# Swapping side chains on a nanobody against serine acetyltransferase

The target is bacterial serine acetyltransferase: MSTNLGFTIPRHVFGPGLSIAHWGSIVVHPDVRVGKNCRIHSAVNIGVFNEKCPIIGDNVYIAPGAKLFGGIIIGNNVTIGANAVVNKDVPSNVTVGGIPAKIISENNSSGLIVKGYERACRK

The starting nanobody, numbered sequentially like the target: EVQLVESGGGLVQAGGSLRLSCVASGITDNTGAQAWYRQPPGNERDWVATIKKDMTLYADSVKGRFTVSRDNAKNTLYLQMNSLEPEDTATYYCWDQQYKIWGQGTLVTVSS

This is the structural model for those sequences.
């Protein structure tokens, strides 16, 4: 695995449209799988627990300091709040927060991801 | 020994349908995620669909046309593919998250 200054993001983990709002200590295990248009902030860790890594859908917003681990599924269009610790599956189209993370609203991530890909696809 | 065996691939004309199966043997725990990937000729393996329990996720390119499902009693993962197009031509692989294993693949060829 390649490691860049201040973060570890393996080449094959993220789908197209990854947006990194602030480069910093971001560590992602190579077995993590993430869909397209993910927006990720600094101090995020996405890692293994009990031999399994998260599988994350499309259009997911990951706020600063979030920790995601274990064999969980994060659905599409999810917002993960700052410093959340996510260790359970999250359905699509919700916002989660807290330690451990719980659903705190049914707002999706549409206002928080980079929209350039969506505008290009409309044509 | 843990094995995944895909079947159901073949040659189909554009607009047609196929149903792929992935039979898992030696797996007694079905709480993890399972997924379909595909590798078009000369290209990298692309994600297609994922299922865990009742939660399903699809790549945009197949959403609305493909359906992933699982029969827990038969330890079998399915991919129903409708409205097939030539760009769906690929070797399709199933993947198990817990054991981190792939099947050997089943070839789908969609002719125009």
């Amino acid at each position: 695995m390649s490691t860049n200054l201040g973060f570890t993001i393996p080449r094959h983990v993220f789908g197209p449209g990854l947006s990194i709002a602030h480069w910093g200590s971001i560590v992602v295990h190579p077995d993590v799988r993430v869909g397209k248009n993910c927006r990720i902030h600094s101090a995020v860790n996405i890692g293994v627990f009990n031999e399994k890594c998260p599988i994350i859908g499309d259009n997911v917003y990951i706020a600063p300091g979030a920790k995601l681990f274990g064999g969980i599924i994060i659905g599409n269009n999810v917002t993960i709040g700052a410093n959340a610790v996510v260790n359970k599956d999250v359905p699509s189209n919700v916002t989660v927060g807290g330690i451990p993370a719980k659903i705190i609203s049914e707002n999706n991530s549409s206002g928080l991801i980079v929209k350039g890909y969506e505008r290009a696809c409309r044509k | 020994e843990v094995q995944l065996v895909e079947s159901g691939g073949g040659l189909v004309q554009a607009g047609g349908s196929l149903r792929l199966s992935c039979v898992a043997s030696g797996i007694t725990d079905n709480t993890g995620a399972q997924a379909w990937y595909r590798q078009p000729p000369g290209n990298e393996r692309d994600w297609v669909a994922t299922i865990k329990k009742d939660m399903t996720l699809y790549a945009d390119s197949v959403k609305g046309r493909f359906t992933v499902s699982r029969d827990n009693a038969k330890n079998t993962l399915y991919l129903q593919m409708n409205s097939l197009e030539p760009e769906d031509t690929a070797t399709y692989y199933c993947w198990d998250q817990q054991y981190k294993i792939w099947g050997q693949g089943t070839l789908v060829t969609v002719s125009s």

All structures and outcomes here are a model's predictions, untested by experiment.

## 1. K52V

Problem: What does K52V do in the binder's CDR2?

Solution: Predicted binding is weaker. The lysine hydrogen-bonds to the target's G71 backbone, lies against its I73 and forms a salt bridge with its D89. Short, uncharged valine can make neither polar link, which may explain why no reliable pose emerges. The starting design remains the baseline.

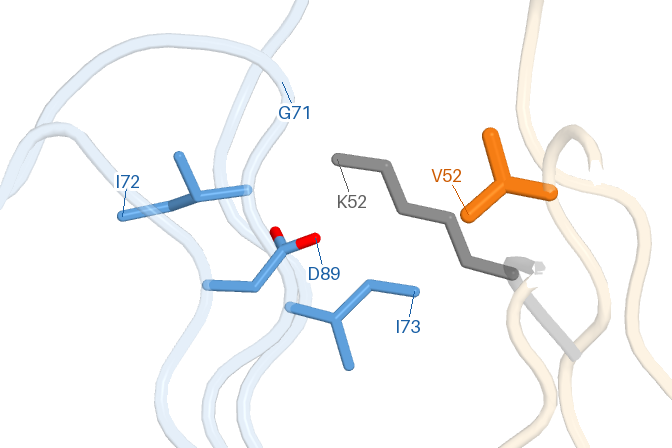
K52V near target G71, I73 and D89, with the old side chain gray, the new one orange and target residues blue. Throughout, dashed lines are the polar contacts of just the one model drawn; a bond that most other predictions lack is treated as absent in the text.

## 2. T31L+A33S

Problem: How does CDR1 take T31L+A33S?

Solution: The candidate is inferior by the score. Binder T31 only grazes target K52, and binder A33 sits at the edge of target I55 and I73. The model cannot place the variant with confidence, and neither swap can be singled out.

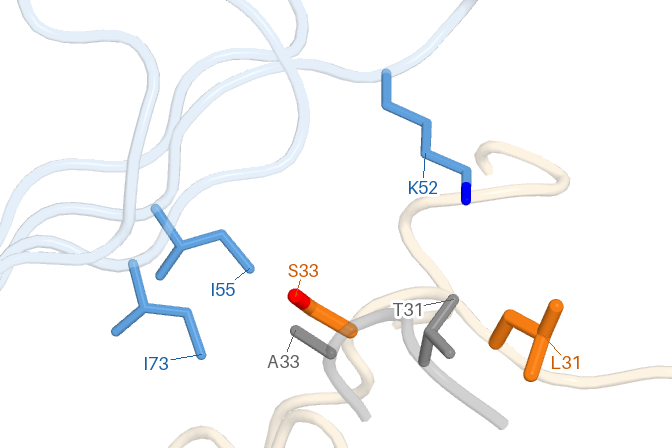
T31L+A33S beside target K52, I55 and I73.

## 3. T31F+A33P

Problem: What about T31F+A33P at the same positions?

Solution: Computed binding goes down, again without a dependable pose. Phenylalanine adds bulk and proline restricts the backbone, but the faint original contacts do not reveal which matters. Both are dropped.

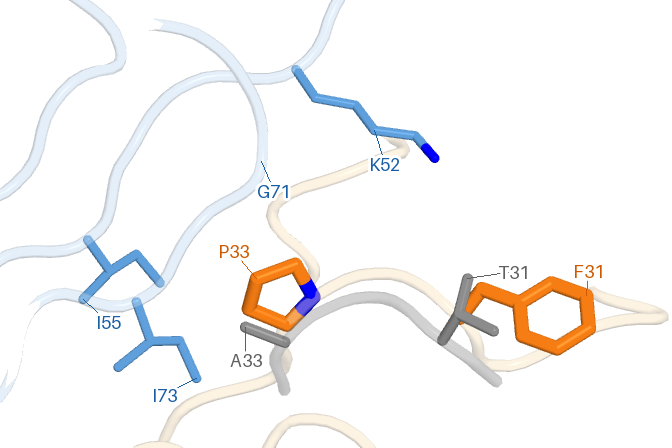
T31F+A33P with target K52, I55, G71 and I73.

## 4. M55I

Problem: What happens with M55I in CDR2?

Solution: Predicted binding is much stronger. Methionine rests on target I73 and D89, whereas isoleucine rests on I73 and P91. A compact, branched hydrocarbon plausibly suits these two nonpolar partners. Binder L57 also gains target G57, while binder W95 loses target I55. This becomes the baseline.

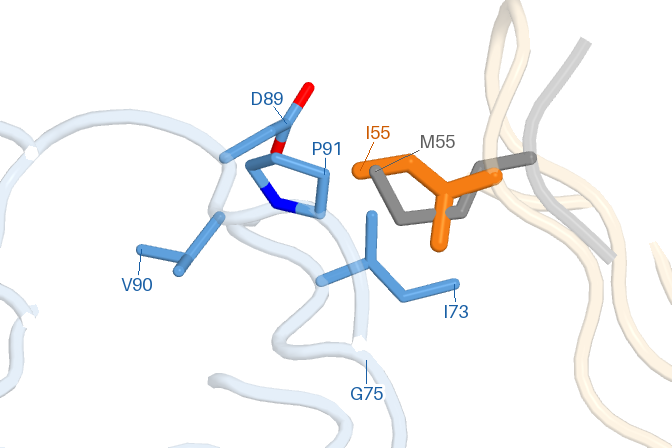
M55I among target I73, D89 and P91.

## 5. Y58P

Problem: How does Y58P fare in CDR2?

Solution: Computed binding is about unchanged. The tyrosine only brushes target D58, while proline's backbone hydrogen-bonds to target N76. The pose shifts, bringing binder W47 onto target G57 and D58 and binder D60 to target N76, but loosening CDR2 from target D89, P91 and G57. Gains and losses seem to cancel, and the baseline stays.

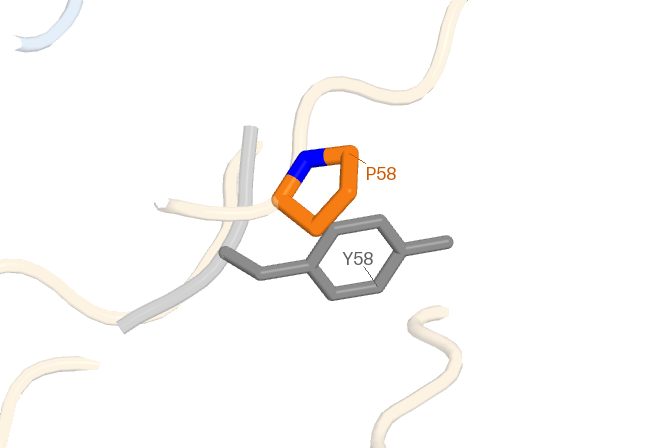
Y58P, with no target residue near enough to draw.

## 6. Q97S

Problem: What follows from Q97S in CDR3?

Solution: The candidate is far less likely to bind, by the model, and has no trustworthy pose. Glutamine lies along target K52 and hydrogen-bonds to the backbone of target C53. Serine is polar too, but probably too short to do the same.

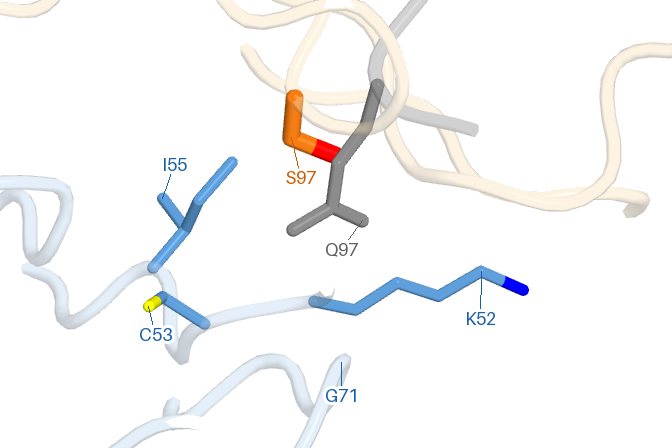
Q97S near target K52, C53, I55 and G71.

## 7. K53H

Problem: What is the effect of K53H in CDR2?

Solution: It is roughly level by the score. Lysine hardly reaches target D89, whereas histidine hydrogen-bonds to it. That bond may merely replace one to water, and the swap is not kept.

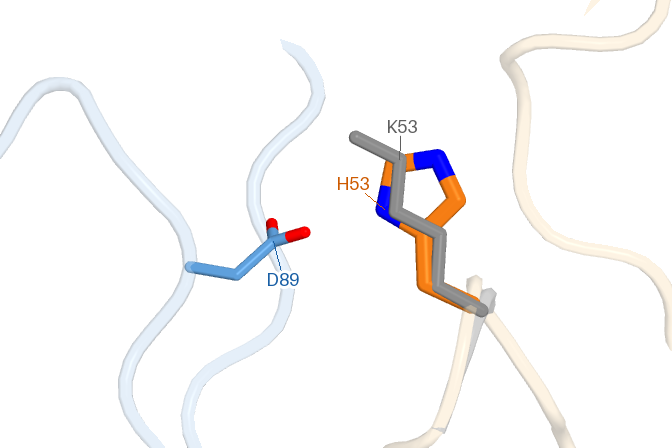
K53H beside target D89.

## 8. K52T

Problem: How does the binder respond to K52T?

Solution: The swap is computed to be unfavorable. Threonine keeps the contact with target I73 but loses the G71 hydrogen bond and D89 salt bridge. In the shifted pose, binder T31 and W47 gain contacts while binder I55 and L57 lose some. As with valine, the missing reach and charge are the likely cause.

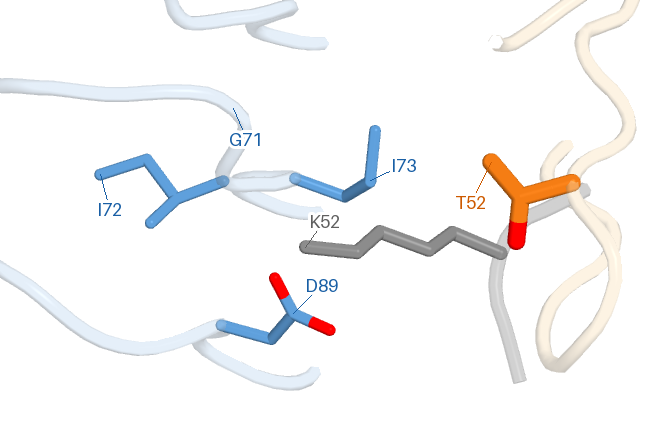
K52T with target G71, I73 and D89.

## 9. L57T

Problem: What does L57T bring to CDR2?

Solution: Computed binding goes up. Leucine touches target G57, I73 and G75, and threonine keeps only G75. However, the pose shifts, and the binder's framework residues Y37, E44 and W47 meet target R33, P16 and G57, respectively. Binder D60 loses a salt bridge with target K36 but escapes the like charge of target D58, and binder I55 leaves target P91. The benefit may come from this reseating. L57T joins the baseline.

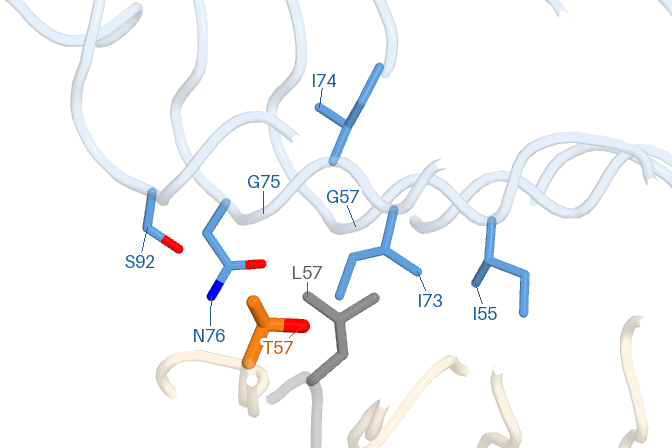
L57T near target G57, I73 and G75.

## 10. Y58G+A59F

Problem: Where does Y58G+A59F take CDR2?

Solution: Predicted binding is much weaker. In the baseline, the binder's Y58 backbone hydrogen-bonds to target N76, and A59 skims target D58 and N76. The variant docks differently, losing that bond and setting phenylalanine on target G15 and P16. Added flexibility or added bulk could be responsible.

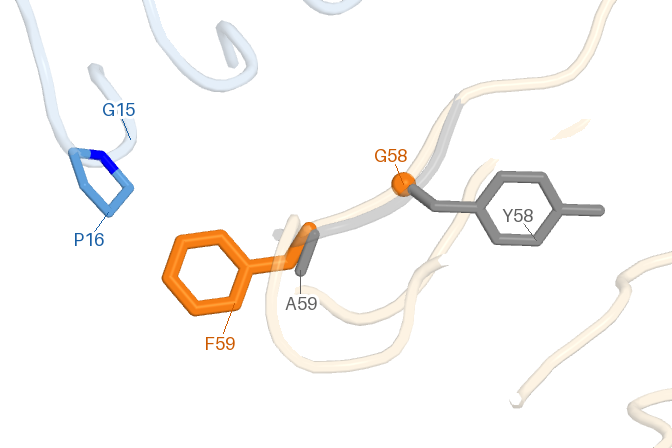
Y58G+A59F near target G15 and P16, with the old binder laid onto the new pose.

## 11. G32V+T50G

Problem: What comes of G32V+T50G, spanning CDR1 and CDR2?

Solution: The pair is far inferior by the score and yields no convincing pose. Binder G32 has little contact with target K52, while T50 sits against target I55 and I73. Glycine at 50 removes that packing, though valine at 32 might also strain its loop.

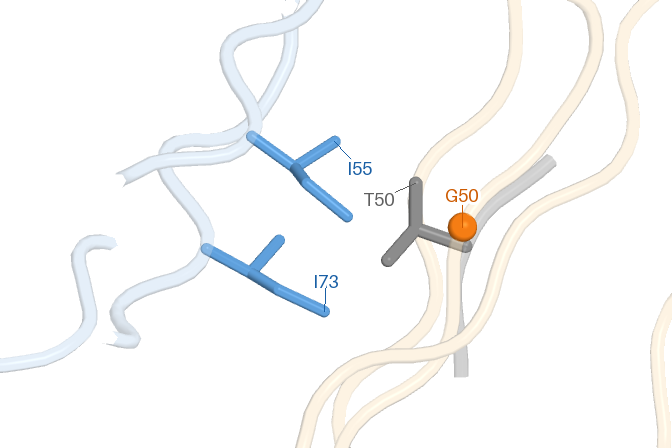
T50G beside target I55 and I73.

## 12. Q97Y

Problem: How does Q97Y play out in CDR3?

Solution: Computed binding drops sharply. In this baseline, glutamine nestles against target K52, I55 and G71 and hydrogen-bonds to the target's C53 and I72 backbones. A rigid ring probably cannot reproduce the slim amide's fit, and the model finds no firm placement.

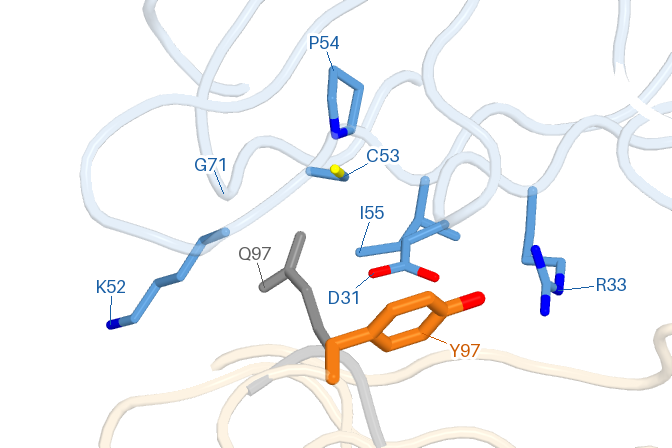
Q97Y among target K52, C53, I55 and G71.

## 13. A33G+T50N

Problem: What happens when CDR1 and CDR2 receive A33G+T50N?

Solution: The combination is computed to be highly unfavorable, and its pose is uncertain. Both original residues face target I55 and I73, T50 more closely. Each swap removes a methyl group, perhaps leaving this hydrophobic patch poorly covered, but their effects cannot be separated.

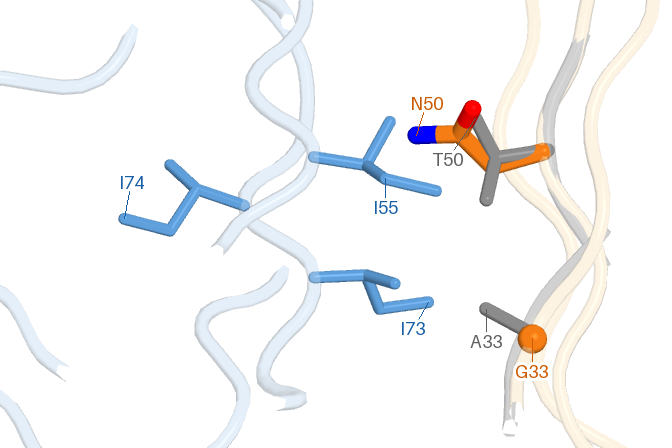
T50N+A33G near target I55 and I73, with the variant laid onto the earlier design's pose.

## 14. G32N

Problem: What does G32N do in CDR1?

Solution: The candidate is less likely to bind, by the model. Asparagine turns glycine's glancing contact with target K52 into packing and a hydrogen bond, but binder T31 loses its own bond to that lysine. The trade apparently does not pay, so glycine stays.

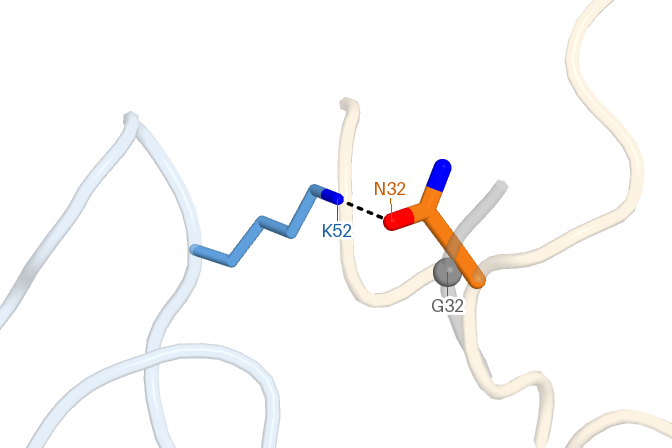
G32N beside target K52.

## 15. T57Y+Y58P

Problem: How does CDR2 handle T57Y+Y58P?

Solution: The pair is superior by the score. Tyrosine at 57 covers target I73 as well as G75, and proline preserves the backbone bond to target N76. Binder A33 settles onto target I73 as binder I55 leaves it, and binder Q97 moves a hydrogen bond from target I72 to G71. The ring's wider coverage may help, though proline's earlier neutral result came on a different baseline. Both swaps are carried forward.

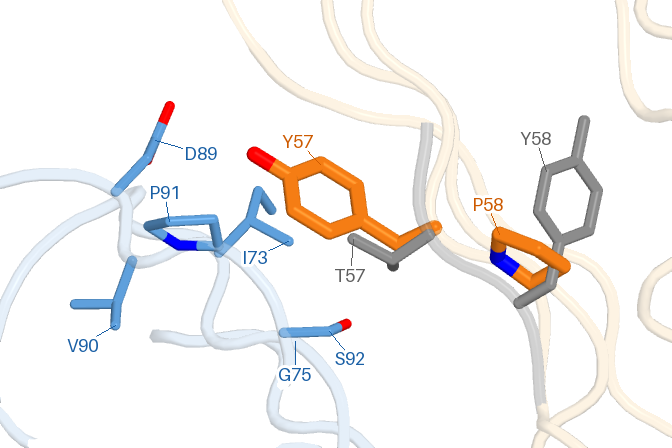
T57Y+Y58P near target I73, G75 and P91.

## 16. Y57D

Problem: What changes with Y57D in CDR2?

Solution: Computed binding goes down. Tyrosine lies on target I73 and G75, whereas aspartate only skims them and target S92. A short, charged side chain seems a poor match for this nonpolar surface, even though binder Q97 regains its bond to the target's I72 backbone.

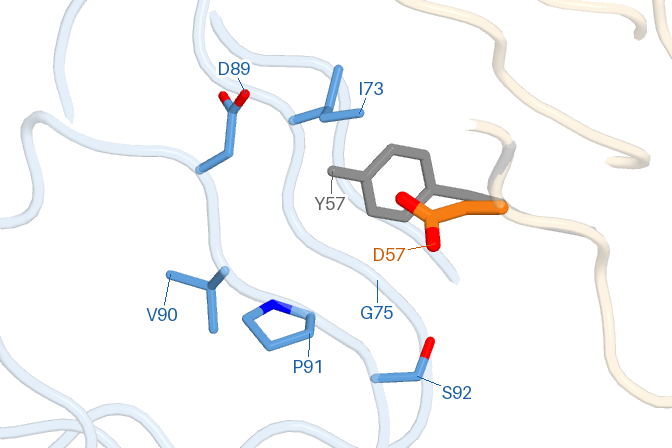
Y57D near target I73, G75 and S92.

## 17. Q97W+Q98Y

Problem: How does CDR3 take Q97W+Q98Y?

Solution: Predicted binding is far weaker, with no credible pose. Both glutamines lean on target K52, and Q97 also bonds to the target's C53 and G71 backbones. Losing that amide fits the earlier results at 97, but Q98Y may contribute.

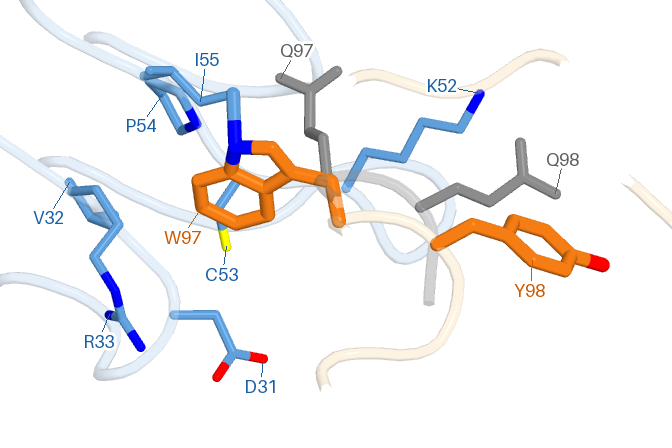
Q97W+Q98Y around target K52, C53 and I55.

## 18. Y57F

Problem: What is the result of Y57F in CDR2?

Solution: The swap is computed to be unfavorable. Phenylalanine touches target I73 and G75 just as tyrosine does, so the contacts do not explain the loss. The missing hydroxyl may matter, although it has no evident bonding partner. Tyrosine stays.

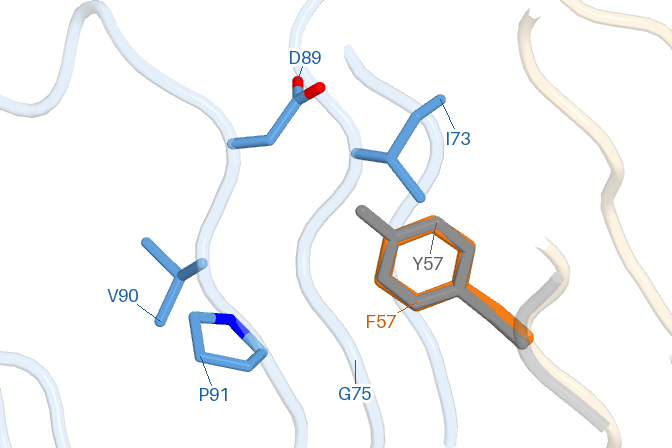
Y57F beside target I73 and G75.

## What this target wants

The best design is candidate 15, which carries M55I+L57Y+Y58P relative to the start. Its predicted binding is much stronger, and its interface is modelled with confidence.

Its sequence is: EVQLVESGGGLVQAGGSLRLSCVASGITDNTGAQAWYRQPPGNERDWVATIKKDITYPADSVKGRFTVSRDNAKNTLYLQMNSLEPEDTATYYCWDQQYKIWGQGTLVTVSS

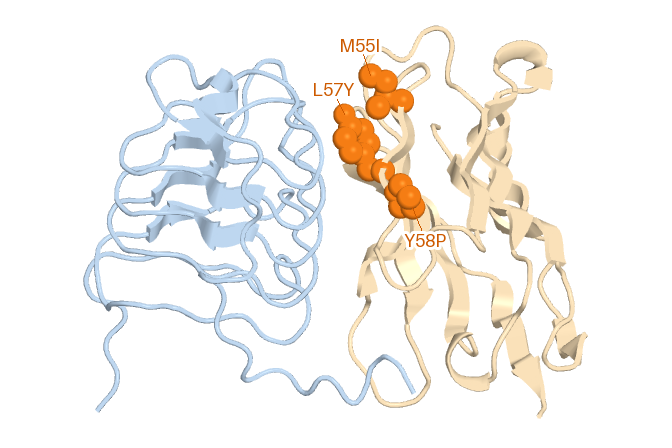
The final complex, with the target pale blue, the binder pale orange and side chains that differ from the start as orange spheres.

The predictions favor two polar anchors on the binder: a long, positive K52 reaching target D89 and the G71 backbone, and a slim Q97 amide bonding to the target's C53 and G71 backbones.

They also favor covering the target's hydrophobic I55 and I73, using small A33 and T50 and a tyrosine at 57 that extends to target G75. Isoleucine is preferred to methionine at binder position 55, although its original contacts do not persist.

Around this core, binder P58, D60 and W47 meet target N76, while binder Y37, W95 and W102 rest on target R33. Binder T31 and Q98 engage target K52, and binder K100 reaches target D31 and E51.

The model disfavors shortening either anchor, rings at 97, aspartate or phenylalanine at 57, and the paired swaps tried at 31–33, 50 and 58–59. An extra hydrogen bond alone, as at binder 32 or 53, brings no predicted gain.